# Designing a nanobody against a streptococcal NAD(P)-binding protein

The target is an NAD(P)-binding domain-containing protein from Streptococcus.

Target sequence: MKIKRLIFISSVGSLNEVTQPFSRIALAAFKKLNPGYIEMHQRLVKVIESSDFDYTIIRPGSLINADKIAYSITHRDEPFKGLFVSRKSVADFVVNIIKSPNSYIQENIGLAE

Starting nanobody binder, numbered sequentially along its chain: EVQLVESGGGLVQAGGSLRLSCAASGFTFPIKRTYWYRQAPGKEREWVAAITSRGITNYADSVKGRFTISRDNSKNTVYLQMNSLKPEDTAVYYCNVTTVSFDGSVTSYWGQGTQVTVSS

The two are predicted to dock like this:
Amino acid sequence: MKIKRLIFISSVGSLNEVTQPFSRIALAAFKKLNPGYIEMHQRLVKVIESSDFDYTIIRPGSLINADKIAYSITHRDEPFKGLFVSRKSVADFVVNIIKSPNSYIQENIGLAE
Amino acid sequence: EVQLVESGGGLVQAGGSLRLSCAASGFTFPIKRTYWYRQAPGKEREWVAAITSRGITNYADSVKGRFTISRDNSKNTVYLQMNSLKPEDTAVYYCNVTTVSFDGSVTSYWGQGTQVTVSS
Repeated sequence: MKIKRLIFISSVGSLNEVTQPFSRIALAAFKKLNPGYIEMHQRLVKVIESSDFDYTIIRPGSLINADKIAYSITHRDEPFKGLFVSRKSVADFVVNIIKSPNSYIQENIGLAE
Repeated sequence: EVQLVESGGGLVQAGGSLRLSCAASGFTFPIKRTYWYRQAPGKEREWVAAITSRGITNYADSVKGRFTISRDNSKNTVYLQMNSLKPEDTAVYYCNVTTVSFDGSVTSYWGQGTQVTVSS
């Protein structure tokens, strides 16, 4: 099977990109409550990024249920910015990629406000 | 030894053009992605443009339509053509290269940077 376009929703922390002290404490608590979750994403991200697929990896912050669509973008080799992101914001970003399929090709994008 | 060398920076008047180069040498694994970043005094480093190994390009909104990223594989060099330059484009410009080893390890490398100064 050939996959031409791949959009993968990963997680904040999968690139060791969380550097702010409060955010690092929150991430550590998350890992304790969800053992193996970040590690699984780290392995999947490695597989995807080693491929030649037209992928976009999205690393959302802590997901919330809110009507607001608002977020900042960080790229692969930048410290992650923000803490929370609404599920609607992640969905909006995905829809925008579908509408413009050449956007964010082979990019790994942090998404939060 | 892995080296990334940026060149082509300088002083230019607003509305002018510059072409930056990022020459890569010493890599044992294929380059997957090349990014240009910039950092203005007192500001965080920001992403500017990307080109993939397949030639797909993307740009920050602030430079879209004015900057063009391109690659010459025969010279192992990535270029950033900067047109219609504004004083706000004044920054040190860095190239950043991503490789993938046979075991799937992803590694990024940074160049030393080249200064671009746009006078009004």

All structures and binding effects described here, however believable, are computed predictions and not measurements.

## The CDR loops

The first mutant makes three replacements in the binder: I to T at position 56 in CDR2, and G to E at 104 and S to E at 108 in CDR3. The starting design has no reliable placement on the target, so the old residues have no known partners. The modelled interface deteriorates. The mutant is not reliably placed either, and no contacts explain the result.

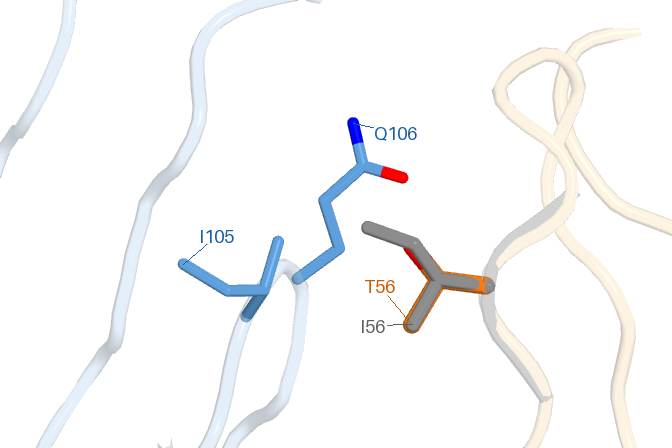
I to T at 56 near target I105 and Q106, with the old binder laid onto the new pose; close-ups show old side chains in gray, new ones in orange and target residues in blue. These views use one predicted model apiece and draw its polar contacts as dashes; the text goes by what most predictions agree on, which may be fewer bonds.

Again from the starting design, the next mutant has R to K at position 33 in CDR1, with T to K at 98 and S to R at 108 in CDR3. Predicted binding is much stronger, and this becomes the parent sequence for what follows. A defined complex appears, in which binder K33 forms a salt bridge with target E107 and a hydrogen bond to the backbone of I105. Binder K98 hydrogen-bonds to target Y55 and the Q106 backbone, while binder R108 pairs with target D77. Positive groups probably suit this acidic surface, although no single replacement can be credited.

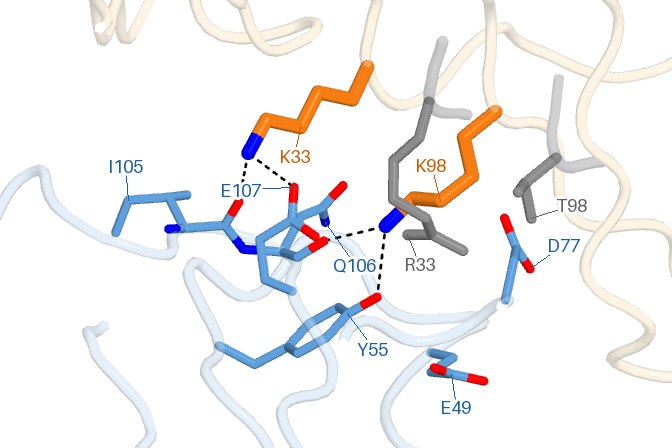
R to K at 33 and T to K at 98, with target Y55, D77, I105, Q106 and E107.

## The target helix and the loop around N102

Binder V100 rests against E49 and S50 of a target helix, D103 grazes target K46, and T57 grazes target N102. A mutant changes T to A at position 57, V to R at 100 and D to K at 103. The modelled interface deteriorates sharply, leaving no dependable pose. Despite the nearby target E49, arginine may be too long for the space valine fills, and the new lysine may repel target K46.

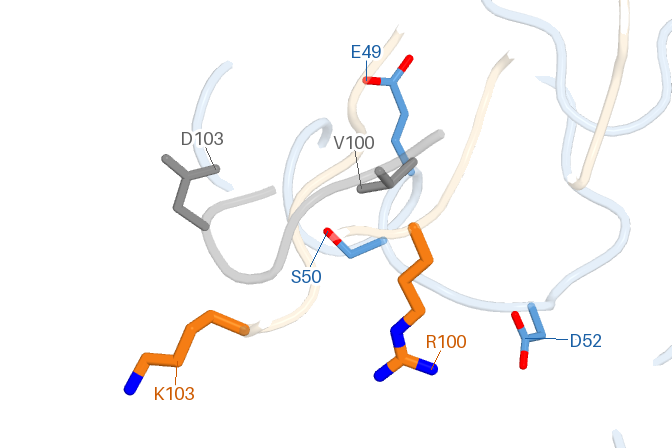
V to R at 100 and D to K at 103, with target E49, S50 and D52.

Next come K to A at position 33, N to S at 58 and R to K at 108. The old residues bond, respectively, to target E107 and I105, the N102 backbone, and D77. The combination is predicted to destabilize the complex greatly, and the binder loses its defined position. Alanine cannot form the salt bridge to target E107, which is one plausible cause.

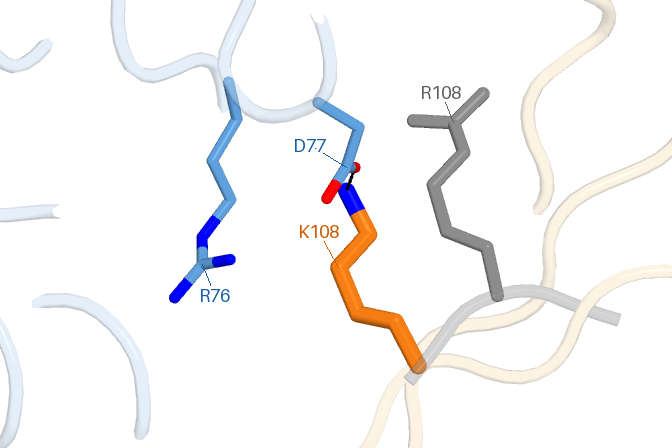
R to K at 108, with target R76 and D77.

Another mutant combines N to T at position 58, where asparagine bonds to the target N102 backbone, with S to W at 105, where serine has no lasting partner. The pair is predicted to impair binding. Yet the tryptophan packs against target L15, Q42, V45 and K46, and binder K32 and R54 gain hydrogen bonds to the target backbone between S50 and D52. The threonine keeps only a faint contact with target N102. These contacts do not readily explain the decline, and they show that touching more surface need not help.

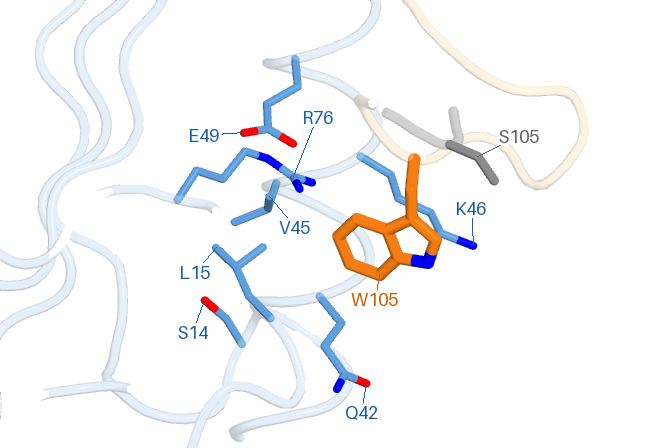
S to W at 105, with target L15, Q42, V45 and K46.

## CDR1, CDR2 and the region around target D52

Binder S53 has no steady partner, and N58 still bonds to the target N102 backbone. With S to K at position 53 and N to S at 58, the modelled interface improves, and both replacements enter the parent sequence. The new K53 lies against target D52 and forms a salt bridge with it. Binder K32 gains a hydrogen bond to the target S50 backbone, and K98 gains one to target Q106. Since S58 only brushes target N102, the new charge pair is the likelier benefit, though it is not isolated.

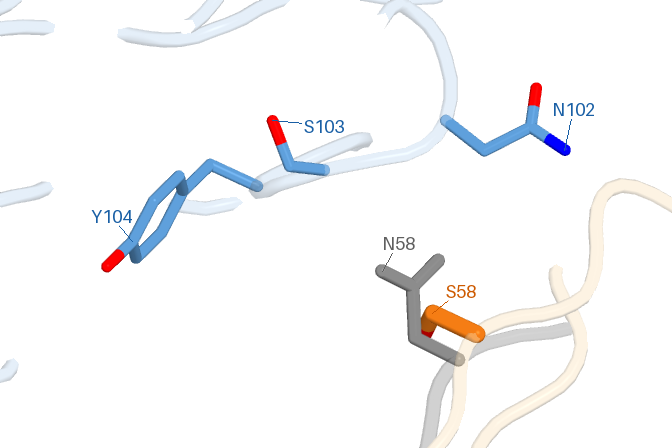
N to S at 58, with target N102, S103 and Y104.

Binder I56 packs against target N102 and I105, close to that light contact from S58. The replacements I to Y at position 56 and S to H at 58 are predicted to be very harmful. No convincing complex remains, perhaps because the rings crowd the target loop.

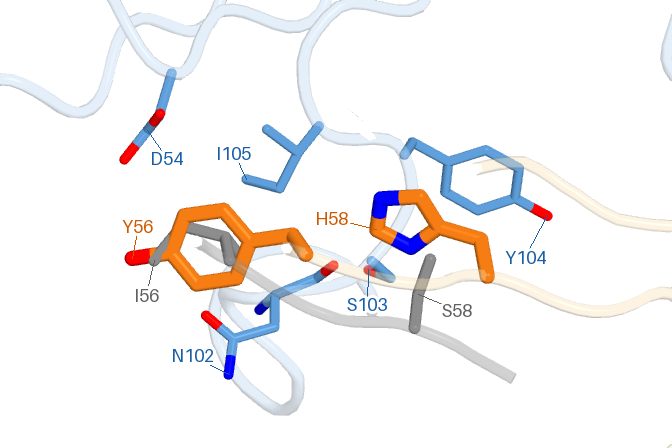
I to Y at 56 and S to H at 58, with target N102, Y104 and I105.

The following mutant has K to T at position 32 and V to Y at 100. The lysine bonds to the target S50 backbone and pairs with D52, while the valine sits on target E49 and S50. Predicted binding is far weaker, and the placement becomes uncertain. Threonine lacks the charge and reach of lysine, and tyrosine may be too bulky against the helix.

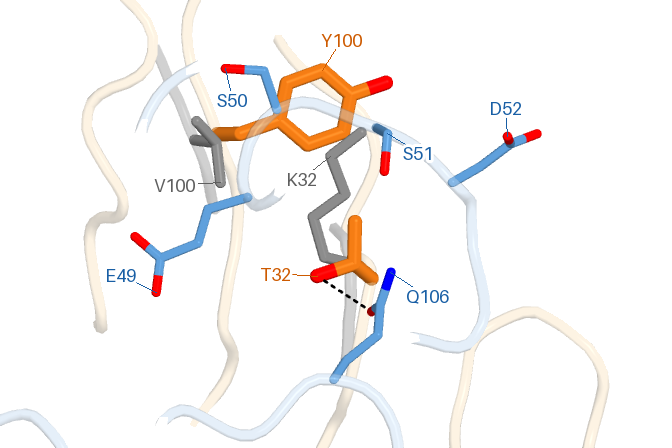
K to T at 32 and V to Y at 100, with target E49, S50 and D52.

I to A at position 56 shortens the side chain lying on target N102 and I105. It comes with R to H at 108, where arginine now only skims target D77. The modelled interface deteriorates severely and has no clear pose. Alanine may leave too little nonpolar surface to cover target I105.

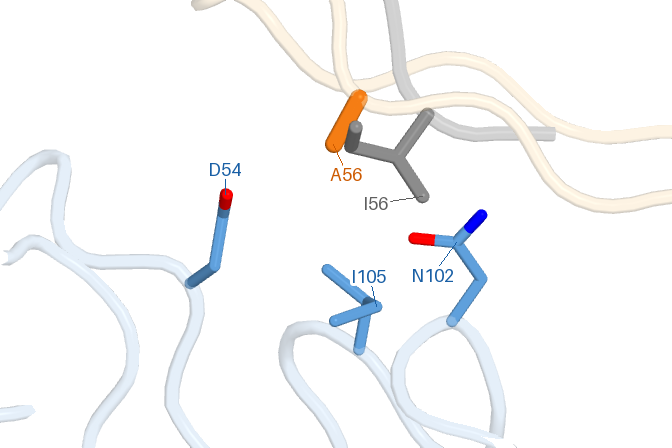
I to A at 56, with target D54, N102 and I105.

K to H at position 53 alters a salt-bridge partner of target D52, and V to R at 100 alters the residue on target E49 and S50. Together they are predicted to impair binding greatly, and the binder no longer settles in one place. Histidine is mostly uncharged at neutral pH, so it probably substitutes poorly for lysine, and arginine may again be too large.

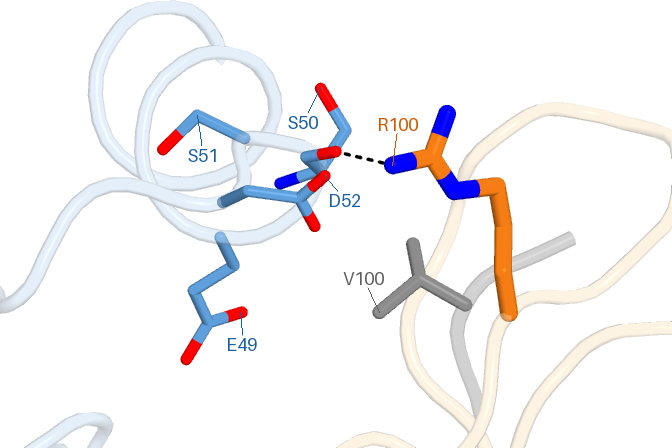
V to R at 100, with target E49, S50 and D52.

## CDR3 and the target strands

Binder T57 lightly touches target N102, and G104 does the same at target K46 and S50. For the mutant with T to S at position 57 and G to Q at 104, predicted binding is much weaker. The serine keeps its faint contact, and the glutamine packs on both helix residues and hydrogen-bonds to target S50. However, binder K53 loses its packing on target D52, V100 its packing on target E49, and K98 a bond to target Q106. A side chain in place of glycine may push the binder off its other contacts.

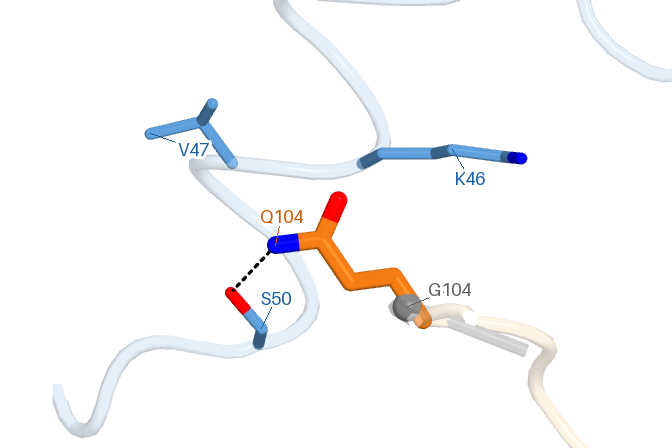
G to Q at 104, with target K46, V47 and S50.

K to R at position 33 restores the starting residue at the site that bonds to target E107 and I105. It is paired with S to D at 58, on the fringe of target N102. The mutant is predicted to destabilize the complex substantially, and no trustworthy pose is found. Arginine keeps the charge, so its broader tip may fit poorly, or the aspartate may be at fault.

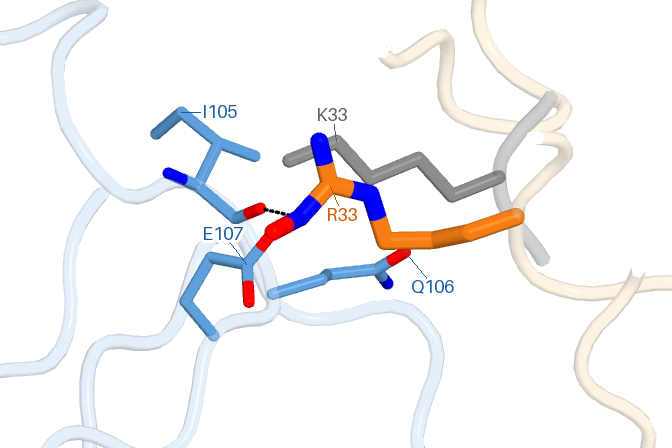
K to R at 33, with target I105, Q106 and E107.

The next replacements are R to H at position 54, T to I at 57 and K to Y at 98. The arginine pairs with target D54, the threonine grazes target N102, and the lysine hydrogen-bonds to target Y55 and Q106. The modelled interface deteriorates greatly, with no secure placement. Removing two well-connected positive groups offers a likely reason and leaves the isoleucine's effect unknown.

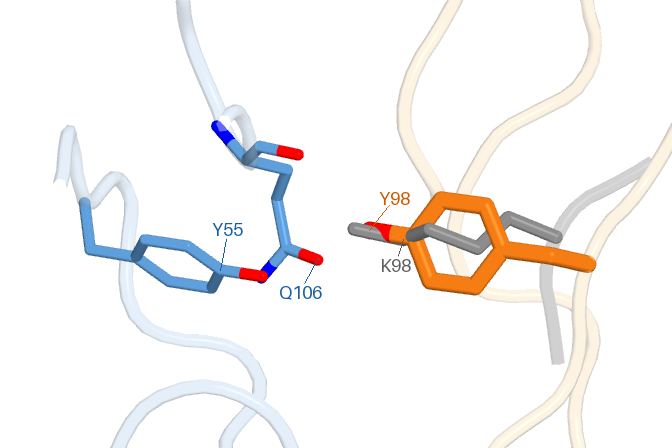
K to Y at 98 near target Y55 and Q106, with the mutant laid onto the parent's pose.

Binder Y35 packs against target E107 and hydrogen-bonds to it, while K98 holds target Y55 and Q106. Y to F at position 35 with K to Y at 98 is predicted to be highly harmful. The complex is again poorly defined. Phenylalanine keeps the ring but lacks the hydroxyl, so both sites probably lose hydrogen bonds.

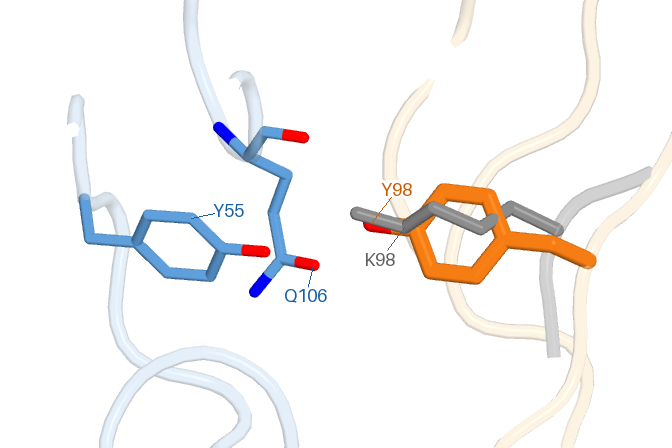
K to Y at 98 in the F35 mutant, laid onto the parent's pose beside target Y55 and Q106.

K to Y at position 98 is also tried with T to G at 52, which packs on target I105, and D to E at 103, which skims target K46. Predicted binding is weaker. The pose shifts, leaving G52 and E103 without steady partners and Y98 only brushing target E49, Y55 and Q106. Binder Y37 and E44 reach target D77 and P79, respectively, but binder K32, Y35 and K53 each lose an interaction. The new framework contacts apparently fail to compensate.

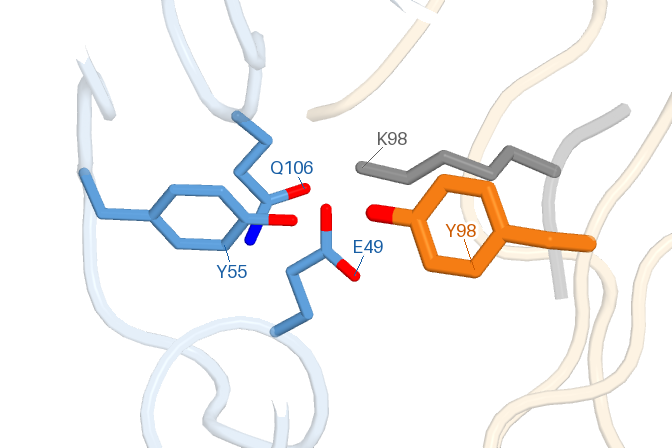
K to Y at 98, with target E49, Y55 and Q106.

## The acidic patch and its borders

A further mutant has Y to R at position 35, T to V at 52 and R to W at 54. The old residues meet target E107, I105 and D54, respectively. The changes are predicted to impair binding severely, and no reliable arrangement emerges. Tryptophan cannot pair with an aspartate's charge, and arginine may not reproduce the tyrosine's fit against target E107.

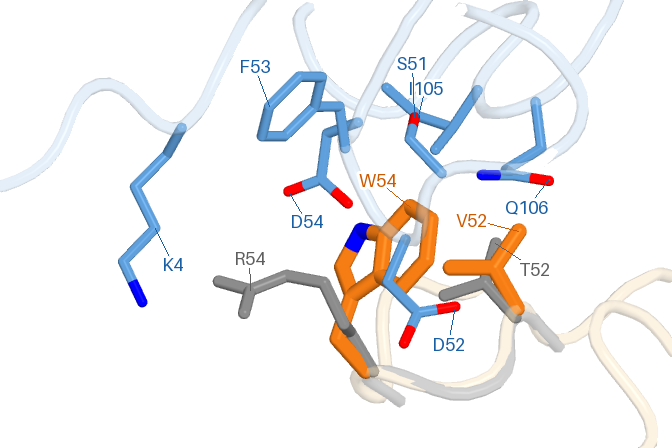
R to W at 54 and T to V at 52 near target D52, D54 and I105, with the mutant laid onto the parent's pose.

Binder K32, K33 and R54 form salt bridges with target D52, E107 and D54, in that order. With K to L at position 32, K to T at 33 and R to S at 54, predicted binding is far weaker. The binder has no settled position, which fits a reliance on charge pairing across this patch.

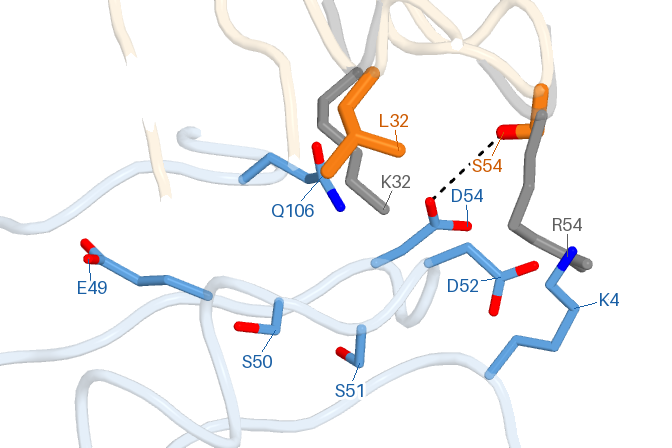
K to L at 32 and R to S at 54, with target S50, D52 and D54.

G to Q at position 104, beside target K46 and S50, is now combined with R to H at 108, which skims target D77. The modelled interface deteriorates markedly. Binder Q104 makes a backbone hydrogen bond to target R76, and H108 packs on and bonds to target D77. Binder K32 finds new contacts but loses its salt bridge to target D52, K53 stops packing there, and K98 releases target Y55. Once more, replacing the glycine accompanies disruption elsewhere.

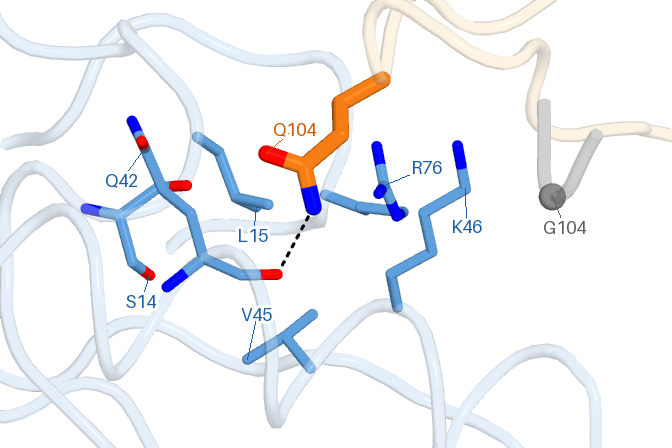
G to Q at 104 near target K46 and R76, with the old binder laid onto the new pose.

Binder I56 covers target N102 and I105, and T57 just reaches N102. The replacements I to V at position 56 and T to I at 57 are predicted to stabilize the complex, and both are kept. Valine preserves the packing, the I57 backbone hydrogen-bonds to target N102, and binder T52 gains packing on target Q106. Because the new bond uses the backbone, the benefit probably comes from how CDR2 sits against the target.

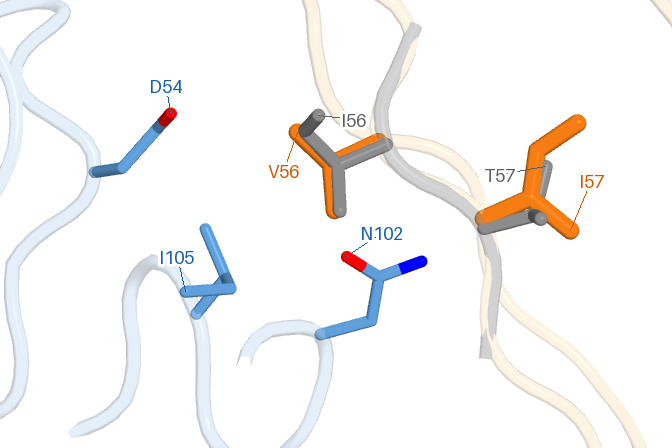
I to V at 56 and T to I at 57, with target D54, N102 and I105.

## What the target asks of a binder

This last mutant is the best overall. Its predicted binding is much stronger than that of the starting design, although the modelled interface carries only moderate confidence.

Final sequence: EVQLVESGGGLVQAGGSLRLSCAASGFTFPIKKTYWYRQAPGKEREWVAAITKRGVISYADSVKGRFTISRDNSKNTVYLQMNSLKPEDTAVYYCNVKTVSFDGSVTRYWGQGTQVTVSS

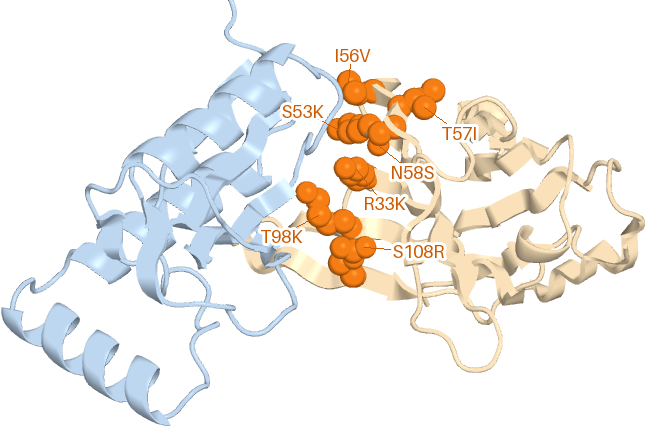
The final complex, with the target in pale blue, the binder in pale orange and side chains that differ from the start as orange spheres.

The predictions favor positive side chains facing the target's acidic residues: binder K32 and K53 at target D52, R54 at target D54, and K33 at target E107. Binder Y35 adds a ring and hydroxyl against target E107, and K98 donates hydrogen bonds to target Y55 and Q106.

Around these polar contacts, compact side chains are favored. Binder T52 and V56 cover target I105, V100 rests on target E49 and S50, and V106 lies against target E49 and R76. Binder I57 offers its backbone to target N102, and position 104 appears to need the smallness of glycine.

The predictions argue against removing those positive charges, placing bulky residues at binder positions 56 or 100, cutting 56 back to alanine, or adding peripheral contacts at the expense of central ones. Since every mutant carries several replacements, these preferences remain inferences from combinations.